Student: The target is a cyclic nucleotide-binding domain-containing protein from Actinomycetota, with this sequence: MTKFVDEVANIPLFSACSKKDLQRLSRAADELSISAGTDLTVEGTIGREAFVLLSGRAAVLKAGVKVATLGPGDHFGELSLLDGGLRTATVTATTDLTVLVLSKPAFNGVLDEIPTLAHKLLVSVAHRLRESEQSLNH

The starting design is an 89-residue minibinder: MSERVRAFFEELERDIEEGIGNPKVSVRVLEHSVRARIREMGRSSNPEEKRQVARAGREVLAKYKEKFEEADRRTKEVARREAEREARR

Backbone model:
Amino acid sequence: MTKFVDEVANIPLFSACSKKDLQRLSRAADELSISAGTDLTVEGTIGREAFVLLSGRAAVLKAGVKVATLGPGDHFGELSLLDGGLRTATVTATTDLTVLVLSKPAFNGVLDEIPTLAHKLLVSVAHRLRESEQSLNH
Amino acid sequence: MSERVRAFFEELERDIEEGIGNPKVSVRVLEHSVRARIREMGRSSNPEEKRQVARAGREVLAKYKEKFEEADRRTKEVARREAEREARR
Repeated sequence: MTKFVDEVANIPLFSACSKKDLQRLSRAADELSISAGTDLTVEGTIGREAFVLLSGRAAVLKAGVKVATLGPGDHFGELSLLDGGLRTATVTATTDLTVLVLSKPAFNGVLDEIPTLAHKLLVSVAHRLRESEQSLNH
Repeated sequence: MSERVRAFFEELERDIEEGIGNPKVSVRVLEHSVRARIREMGRSSNPEEKRQVARAGREVLAKYKEKFEEADRRTKEVARREAEREARR
């Protein structure tokens, strides 16, 4: 419990979470170690998990082209859980990673039980949408 | 076994076979997904279906145990070869 809180305390997505909120998150999420060079999501496939990157780096690929880099504190995979669509990008580990993983039921439960987290996620998604629009307008 | 449970496990096994067949897919994520899906199916089932899910879930995990281990080894081998190519520039 204390180790989990210490591990995630500096992540912006969780910055408004109380200790009680983080305890709920710790029961809902699993931590996995992922080898460099492997995919966590694959473009065009069904998505069943959301992720928060705890350590390491990952690349976001669309049609084989790298469009972004992810680092500690970044989340991904949530779009499929939010709208039910297929994965929109491949996310591949460029280093060894540790990630938090939430299944769709766990993700929905956490958003329902921790409104401050849901708000932070909305803000984060909004920022990414703005960045994507800026890239398209180059 | 109820139609609902049977259809679930048929789809689950198709997804496992597809994932194992792709050496770039993280087997750790695939196995986590499989376990989570079985758990949720049981949680959302009536008592009779819960017993069916528990039994069929154990059978699926046992059936694919060695395949998960083999696929994990292949995935790590691919990752190692790619890292070596990158290091050579």

Where do they meet?

Tutor: Every structure and binding outcome here comes from computation, and none from experiment. The site is mostly strands and loops. The binder's second helix sets Val29 against target Leu40 and Phe51, and His32 against target Asp30, Leu32 and Val101. Binder His32 and Ser33 hydrogen-bond to target Asp30 and Glu49, respectively. In the preceding binder loop, Lys24 and Ser26 pair their backbones with that of target Asp39, while Glu11 and Asp15 on the first helix form salt bridges with target Arg48.

Student: Binder Glu40, on the second helix, rests against target Pro105. What does the mutation E40I do?

Tutor: Predicted affinity is far lower, and the variant cannot be placed on the target with confidence. A hydrophobic residue might seem a natural partner for proline, but this position may need its carboxylate.

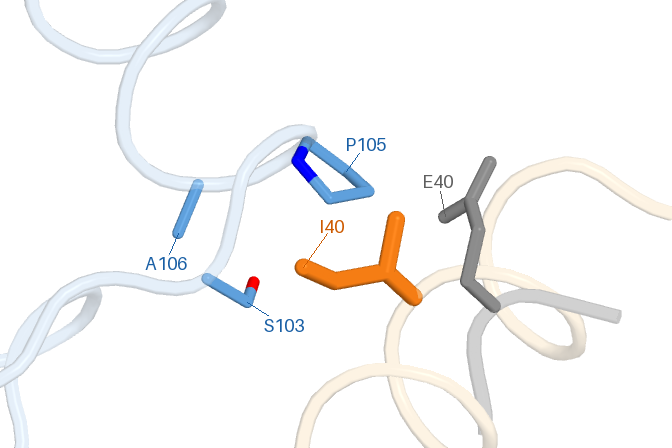
E40I near target Ser103, Pro105 and Ala106, with the old side chain gray, the new one orange and target residues blue. Only one of the repeated predictions is pictured each time, with dashes for its possible hydrogen bonds; a bond that most other predictions lack is treated as absent in the text.

Student: And E11Q, at the binder glutamate that pairs with target Arg48?

Tutor: The modelled interface is about as good as before, so the starting design stays. Neutral Gln11 makes no steady target contact, which suggests that the salt bridge contributes little. Exposed ion pairs are often weak because water competes for both charges.

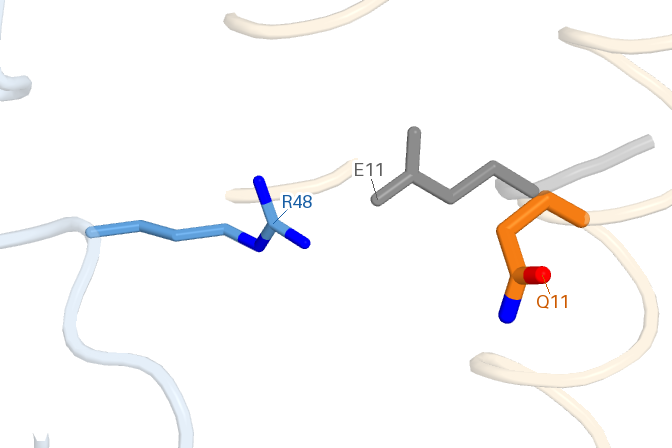
E11Q beside target Arg48.

Student: Binder Ser33 hydrogen-bonds to target Glu49. How does S33N fare?

Tutor: It is less likely to bind, by the model. Asn33 keeps that bond, but both salt bridges to target Arg48 disappear, as does a hydrogen bond from binder Arg28 to the backbone of the target's own Ser33. The larger side chain may nudge the binder out of position.

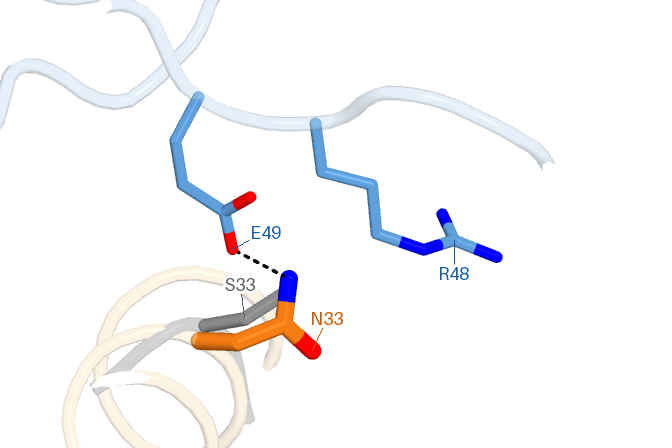
S33N with target Arg48 and Glu49.

Student: On the binder's third helix, Thr75 lies against target Thr38. What about T75A?

Tutor: The modelled interface improves, making this the best design so far. Ala75 only grazes target Ser35, and binder Glu11 and Asp15 lose their salt bridges to target Arg48, so added contacts don't explain the gain. Alanine favors helices more than threonine does, and a smaller residue may let this helix settle more comfortably. T75A is carried forward.

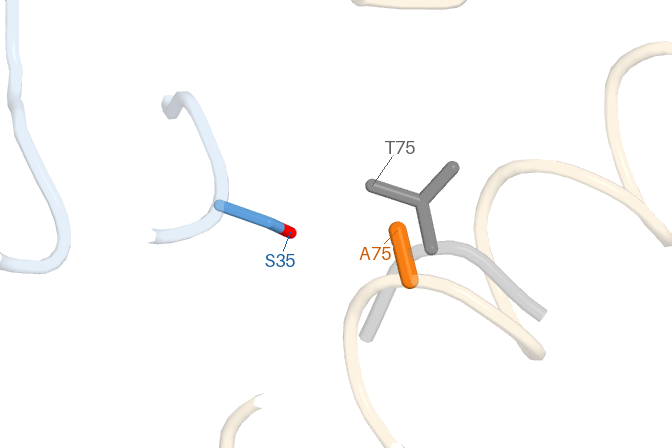
T75A near target Ser35, with the old binder laid onto the new pose.

Student: Back at binder Glu40, next to target Pro105, what happens with E40M?

Tutor: Predicted affinity falls far below that of the best design so far, and no reliable pose emerges. Methionine is flexible and unbranched, so isoleucine's shape is probably not the whole problem. Both mutations replace a charged group with a hydrophobic one.

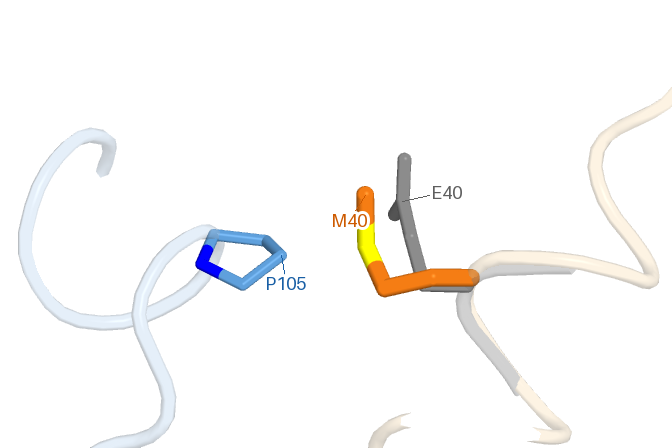
E40M beside target Pro105, with the variant laid onto the earlier design's pose.

Student: Binder Arg37, on the second helix, leans on target Arg48, one positive charge near another. What does R37Y give?

Tutor: A variant far less likely to bind, by the model, with no convincing placement on the target. Arginines can stack their flat guanidinium groups despite sharing a charge, and tyrosine may be unable to reproduce such a fit.

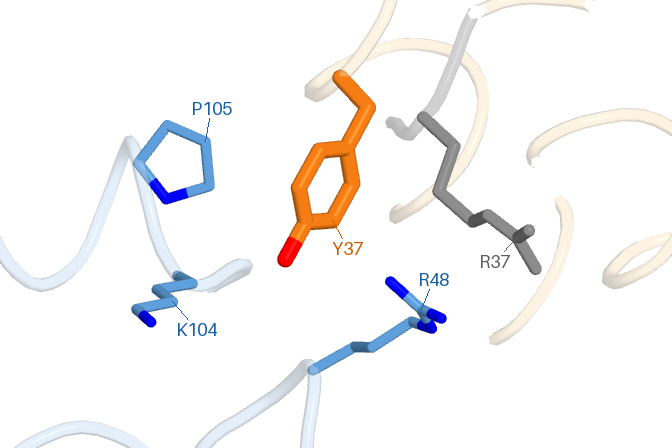
R37Y with target Arg48, Lys104 and Pro105.

Student: How about S33D, again at the binder serine that bonds to target Glu49?

Tutor: The modelled interface deteriorates sharply. Asp33 presses against target Arg48 and Glu49 without the hydrogen bond, and binder Val29 loses touch with target Leu40. The likely cause is that a small hydrogen-bond donor has become a negative charge right beside another.

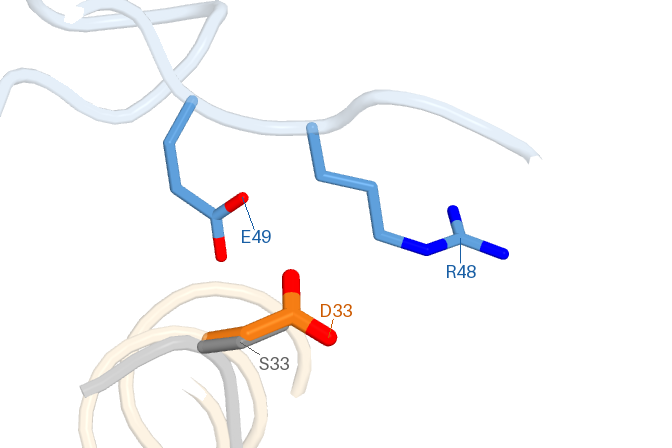
S33D with target Arg48 and Glu49.

Student: And R37Q, which puts a neutral polar residue where binder Arg37 meets target Arg48?

Tutor: Predicted affinity is much lower, and the binder's position becomes uncertain. Neither an aromatic ring nor an amide substitutes here, so arginine's reach, shape or charge seems to outweigh any repulsion.

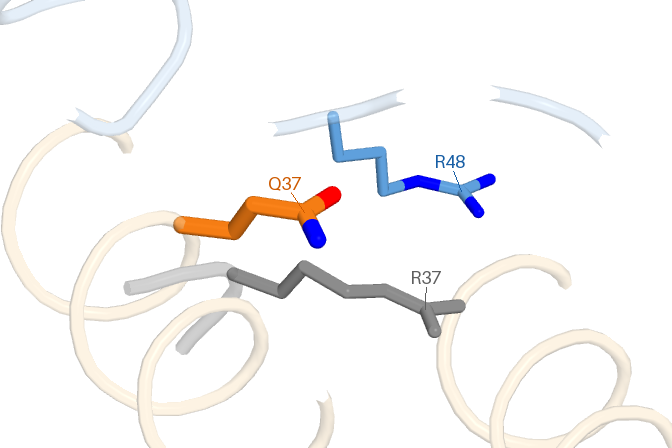
R37Q beside target Arg48.

Student: Binder Arg28, early in the second helix, now just brushes target Leu32, Ser33 and Ile34. What follows from R28H?

Tutor: By the model, binding is far less likely. His28 still skims target Leu32 and Ser33, but binder Ser26 loses its backbone bond to target Asp39, and binder Val29 leaves target Leu40. Position 28 may matter mainly through how it sets up the neighboring loop and helix.

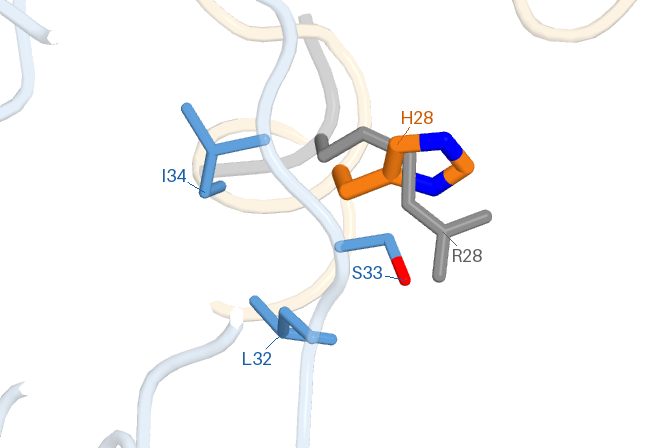
R28H with target Leu32, Ser33 and Ile34.

Student: Lys76, on the binder's third helix, lightly touches target Ser35. What is the effect of K76G?

Tutor: The modelled interface deteriorates. Gly76 has no lasting contact with the target. Beyond removing that light touch, glycine probably loosens the helix, since its backbone is unusually flexible.

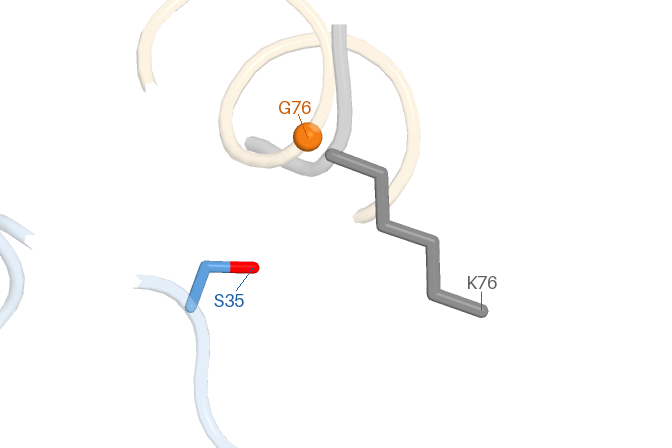
K76G near target Ser35.

Student: What about R28P, at the binder arginine that skims target Leu32, Ser33 and Ile34?

Tutor: Predicted affinity is higher, and R28P joins T75A in the best design so far. Pro28 makes the same faint contacts, while binder Val29 no longer rests on target Leu40, so that contact appears dispensable. Proline disrupts the middle of a helix but often suits its first turn, where it may hold the backbone in a useful shape.

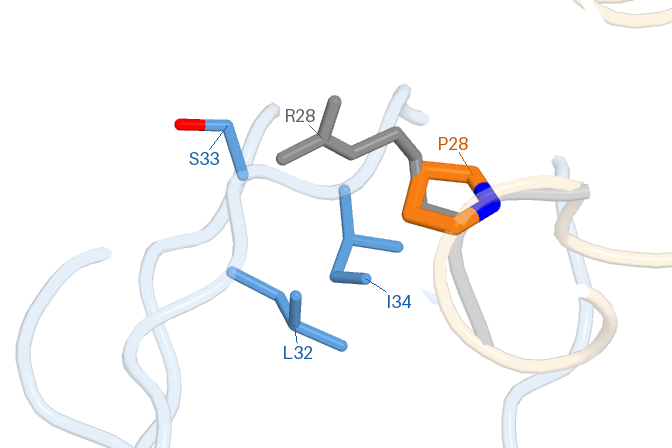
R28P with target Leu32, Ser33 and Ile34.

Student: E40D shortens the binder glutamate lying against target Pro105. How does that compare?

Tutor: Predicted affinity is essentially unchanged, and Glu40 stays. Asp40 still sits against target Pro105. Set beside isoleucine and methionine, this suggests that negative charge or polarity matters more than length, although the contacts reveal no charged partner.

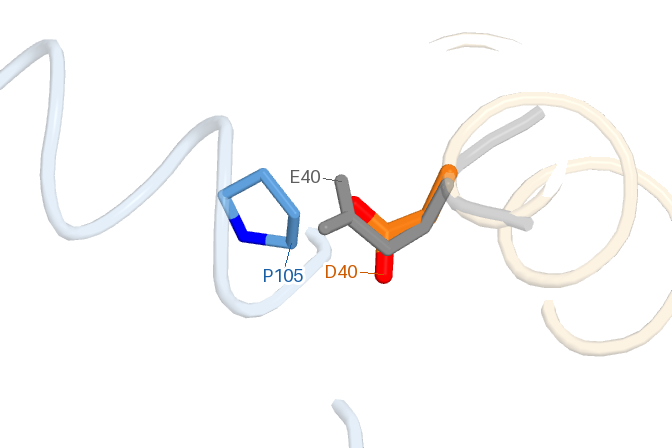
E40D beside target Pro105.

Student: Binder Pro28 has those light contacts with target Leu32, Ser33 and Ile34. What does P28E do?

Tutor: It makes the modelled interface deteriorate badly. Glu28 grazes the same residues, and both salt bridges to target Arg48 return, but binder Ser26 loses its backbone bond to target Asp39. Giving up proline's rigidity may be part of the cost, and an acid may be unwelcome on this rather acidic surface.

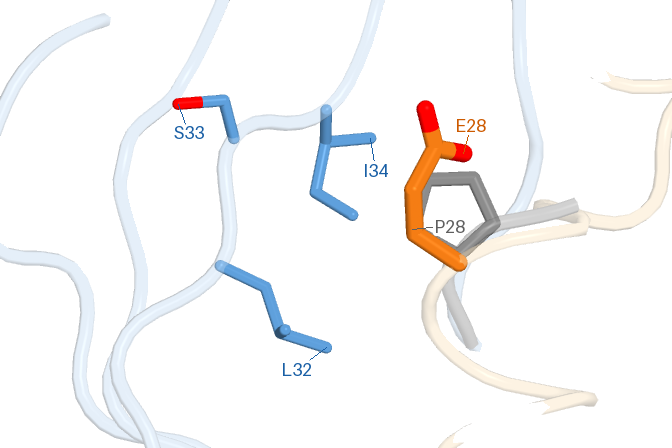
P28E with target Leu32, Ser33 and Ile34.

Student: And P28V, at the same proline beside the same target strand?

Tutor: That variant is much less likely to bind, by the model, which finds no dependable pose for it. A small hydrophobic side chain is apparently not enough, in keeping with proline acting through the backbone.

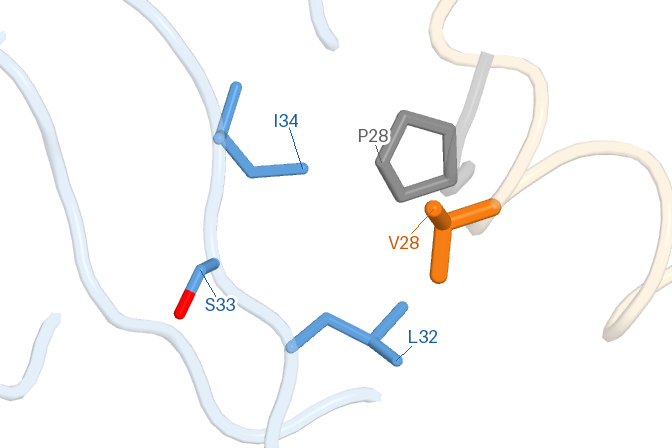
P28V with target Leu32, Ser33 and Ile34.

Student: Asn22, in the binder loop, has no steady contact with the target. What comes of N22R?

Tutor: The modelled interface improves, so N22R is kept alongside R28P and T75A. Arg22 just reaches target Val42 and Thr45. Elsewhere, binder Asp15 regains its salt bridge with target Arg48, binder Lys24 settles against target Asp39, and binder Ala79 meets target Gly37. The long side chain may encourage a snugger fit overall, since its own contacts are slight.

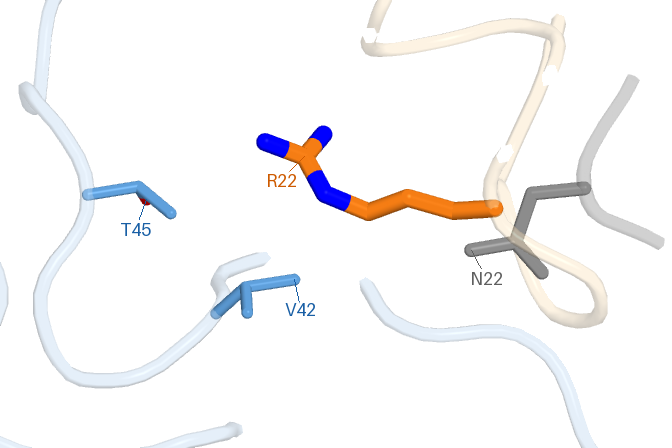
N22R near target Val42 and Thr45.

Student: Binder Val29 sits against target Phe51. How does V29E turn out?

Tutor: Predicted affinity is far lower, with no trustworthy arrangement of the two proteins. Valine offers the aromatic ring a nonpolar surface, whereas glutamate would probably have to shed water and bury its charge there.

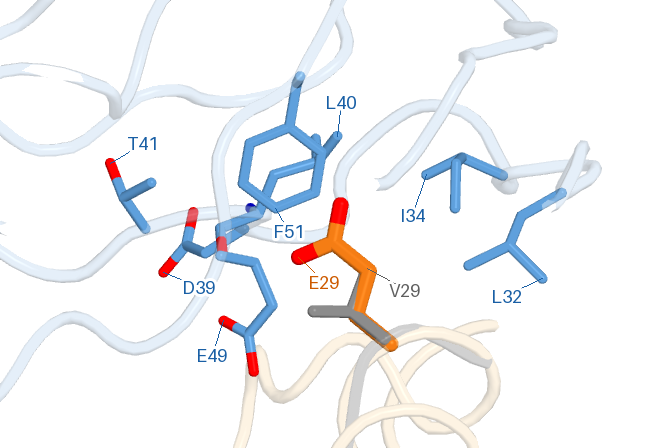
V29E, laid onto the earlier design's pose, among target residues including Leu32, Leu40, Glu49 and Phe51.

Student: Binder Ala75 now makes glancing contact with target Thr38. What about A75S?

Tutor: The model finds it about equally likely to bind, so Ala75 remains. Ser75 touches target Thr38 just as lightly. Serine is a poorer helix former than alanine, so small size may be the better explanation for the predicted advantage over threonine.

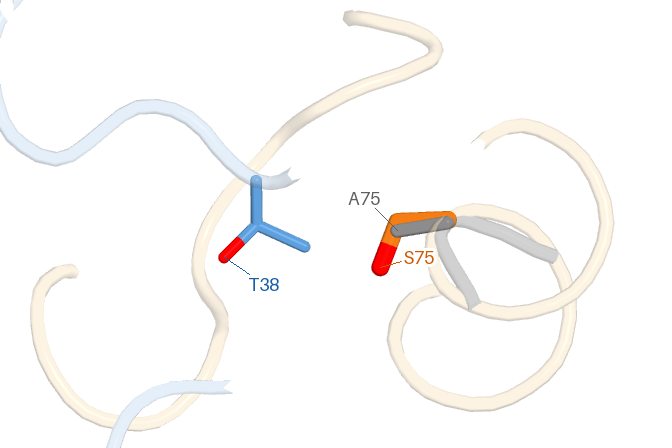
A75S beside target Thr38.

Student: Ala36, on the binder's second helix, scarcely reaches target Ser103. What does A36Q change?

Tutor: Predicted affinity holds about level, and the mutation is not kept. Gln36 lies more fully against target Ser103, but the cost of restraining a flexible side chain may cancel the benefit.

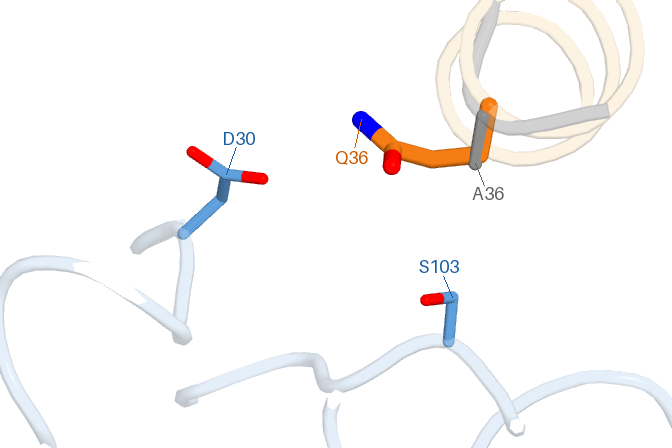
A36Q with target Asp30 and Ser103.

Student: Binder Lys24 rests on target Asp39 and shares a backbone hydrogen bond with it. How does K24H do?

Tutor: The modelled interface neither improves nor deteriorates appreciably, so Lys24 stays. His24 keeps the backbone bond, which needs no particular side chain, but loses the packing. Binder Ser26 also loses its bond to target Asp39, so that loss alone probably doesn't explain the outcomes of R28H and P28E.

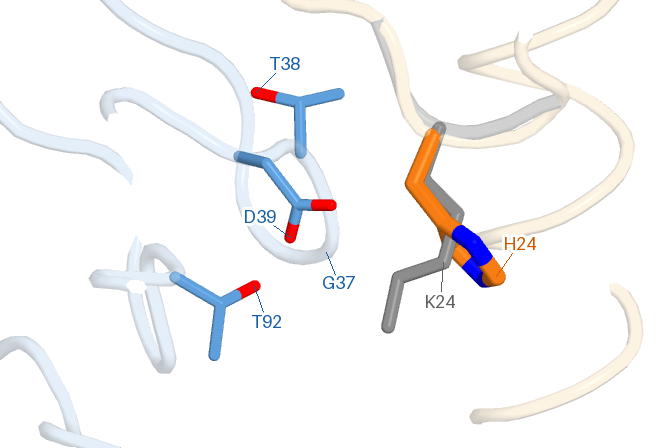
K24H with target Gly37, Thr38, Asp39 and Thr92.

Student: Which design is best overall?

Tutor: The one carrying N22R, R28P and T75A. Its interface is predicted with confidence, and by the model it is far more likely to bind than the start.

Its sequence is: MSERVRAFFEELERDIEEGIGRPKVSVPVLEHSVRARIREMGRSSNPEEKRQVARAGREVLAKYKEKFEEADRRAKEVARREAEREARR

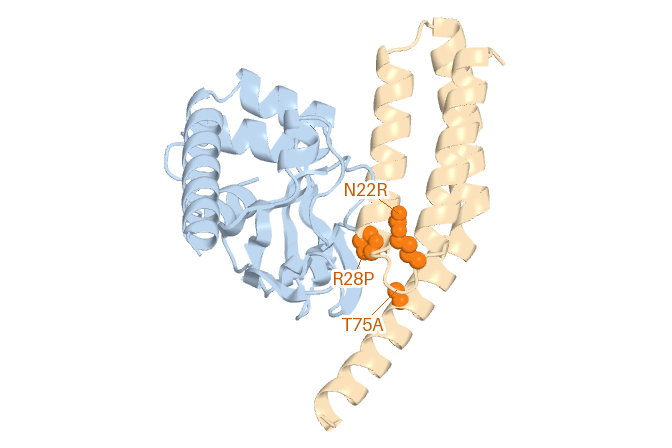
The whole final complex, with the target pale blue, the binder pale orange and side chains that differ from the start as orange spheres.

Student: What does this target want from a binder?

Tutor: The predictions favor an interface carried by the binder's second helix. That means nonpolar Val29 against target Phe51, a small hydrogen-bond donor at position 33 for target Glu49, Arg37 alongside target Arg48, and an acidic residue at 40 by target Pro105. Binder His32 contacts target Asp30, Leu32 and Val101, though no variant tests it.

Around that core, they favor binder Pro28 at the start of the helix, a loop that pairs its backbone with target Asp39, and binder Arg22 reaching toward target Val42 and Thr45. On the third helix they prefer a small residue at 75 and lysine over glycine at 76. Binder positions 11, 24 and 36 tolerate the mutations tried.

They argue against an acid at binder position 29, asparagine or aspartate at 33, hydrophobic residues at 40, and histidine, glutamate or valine at 28. They also discourage replacing binder Arg37 merely because it sits near a like charge.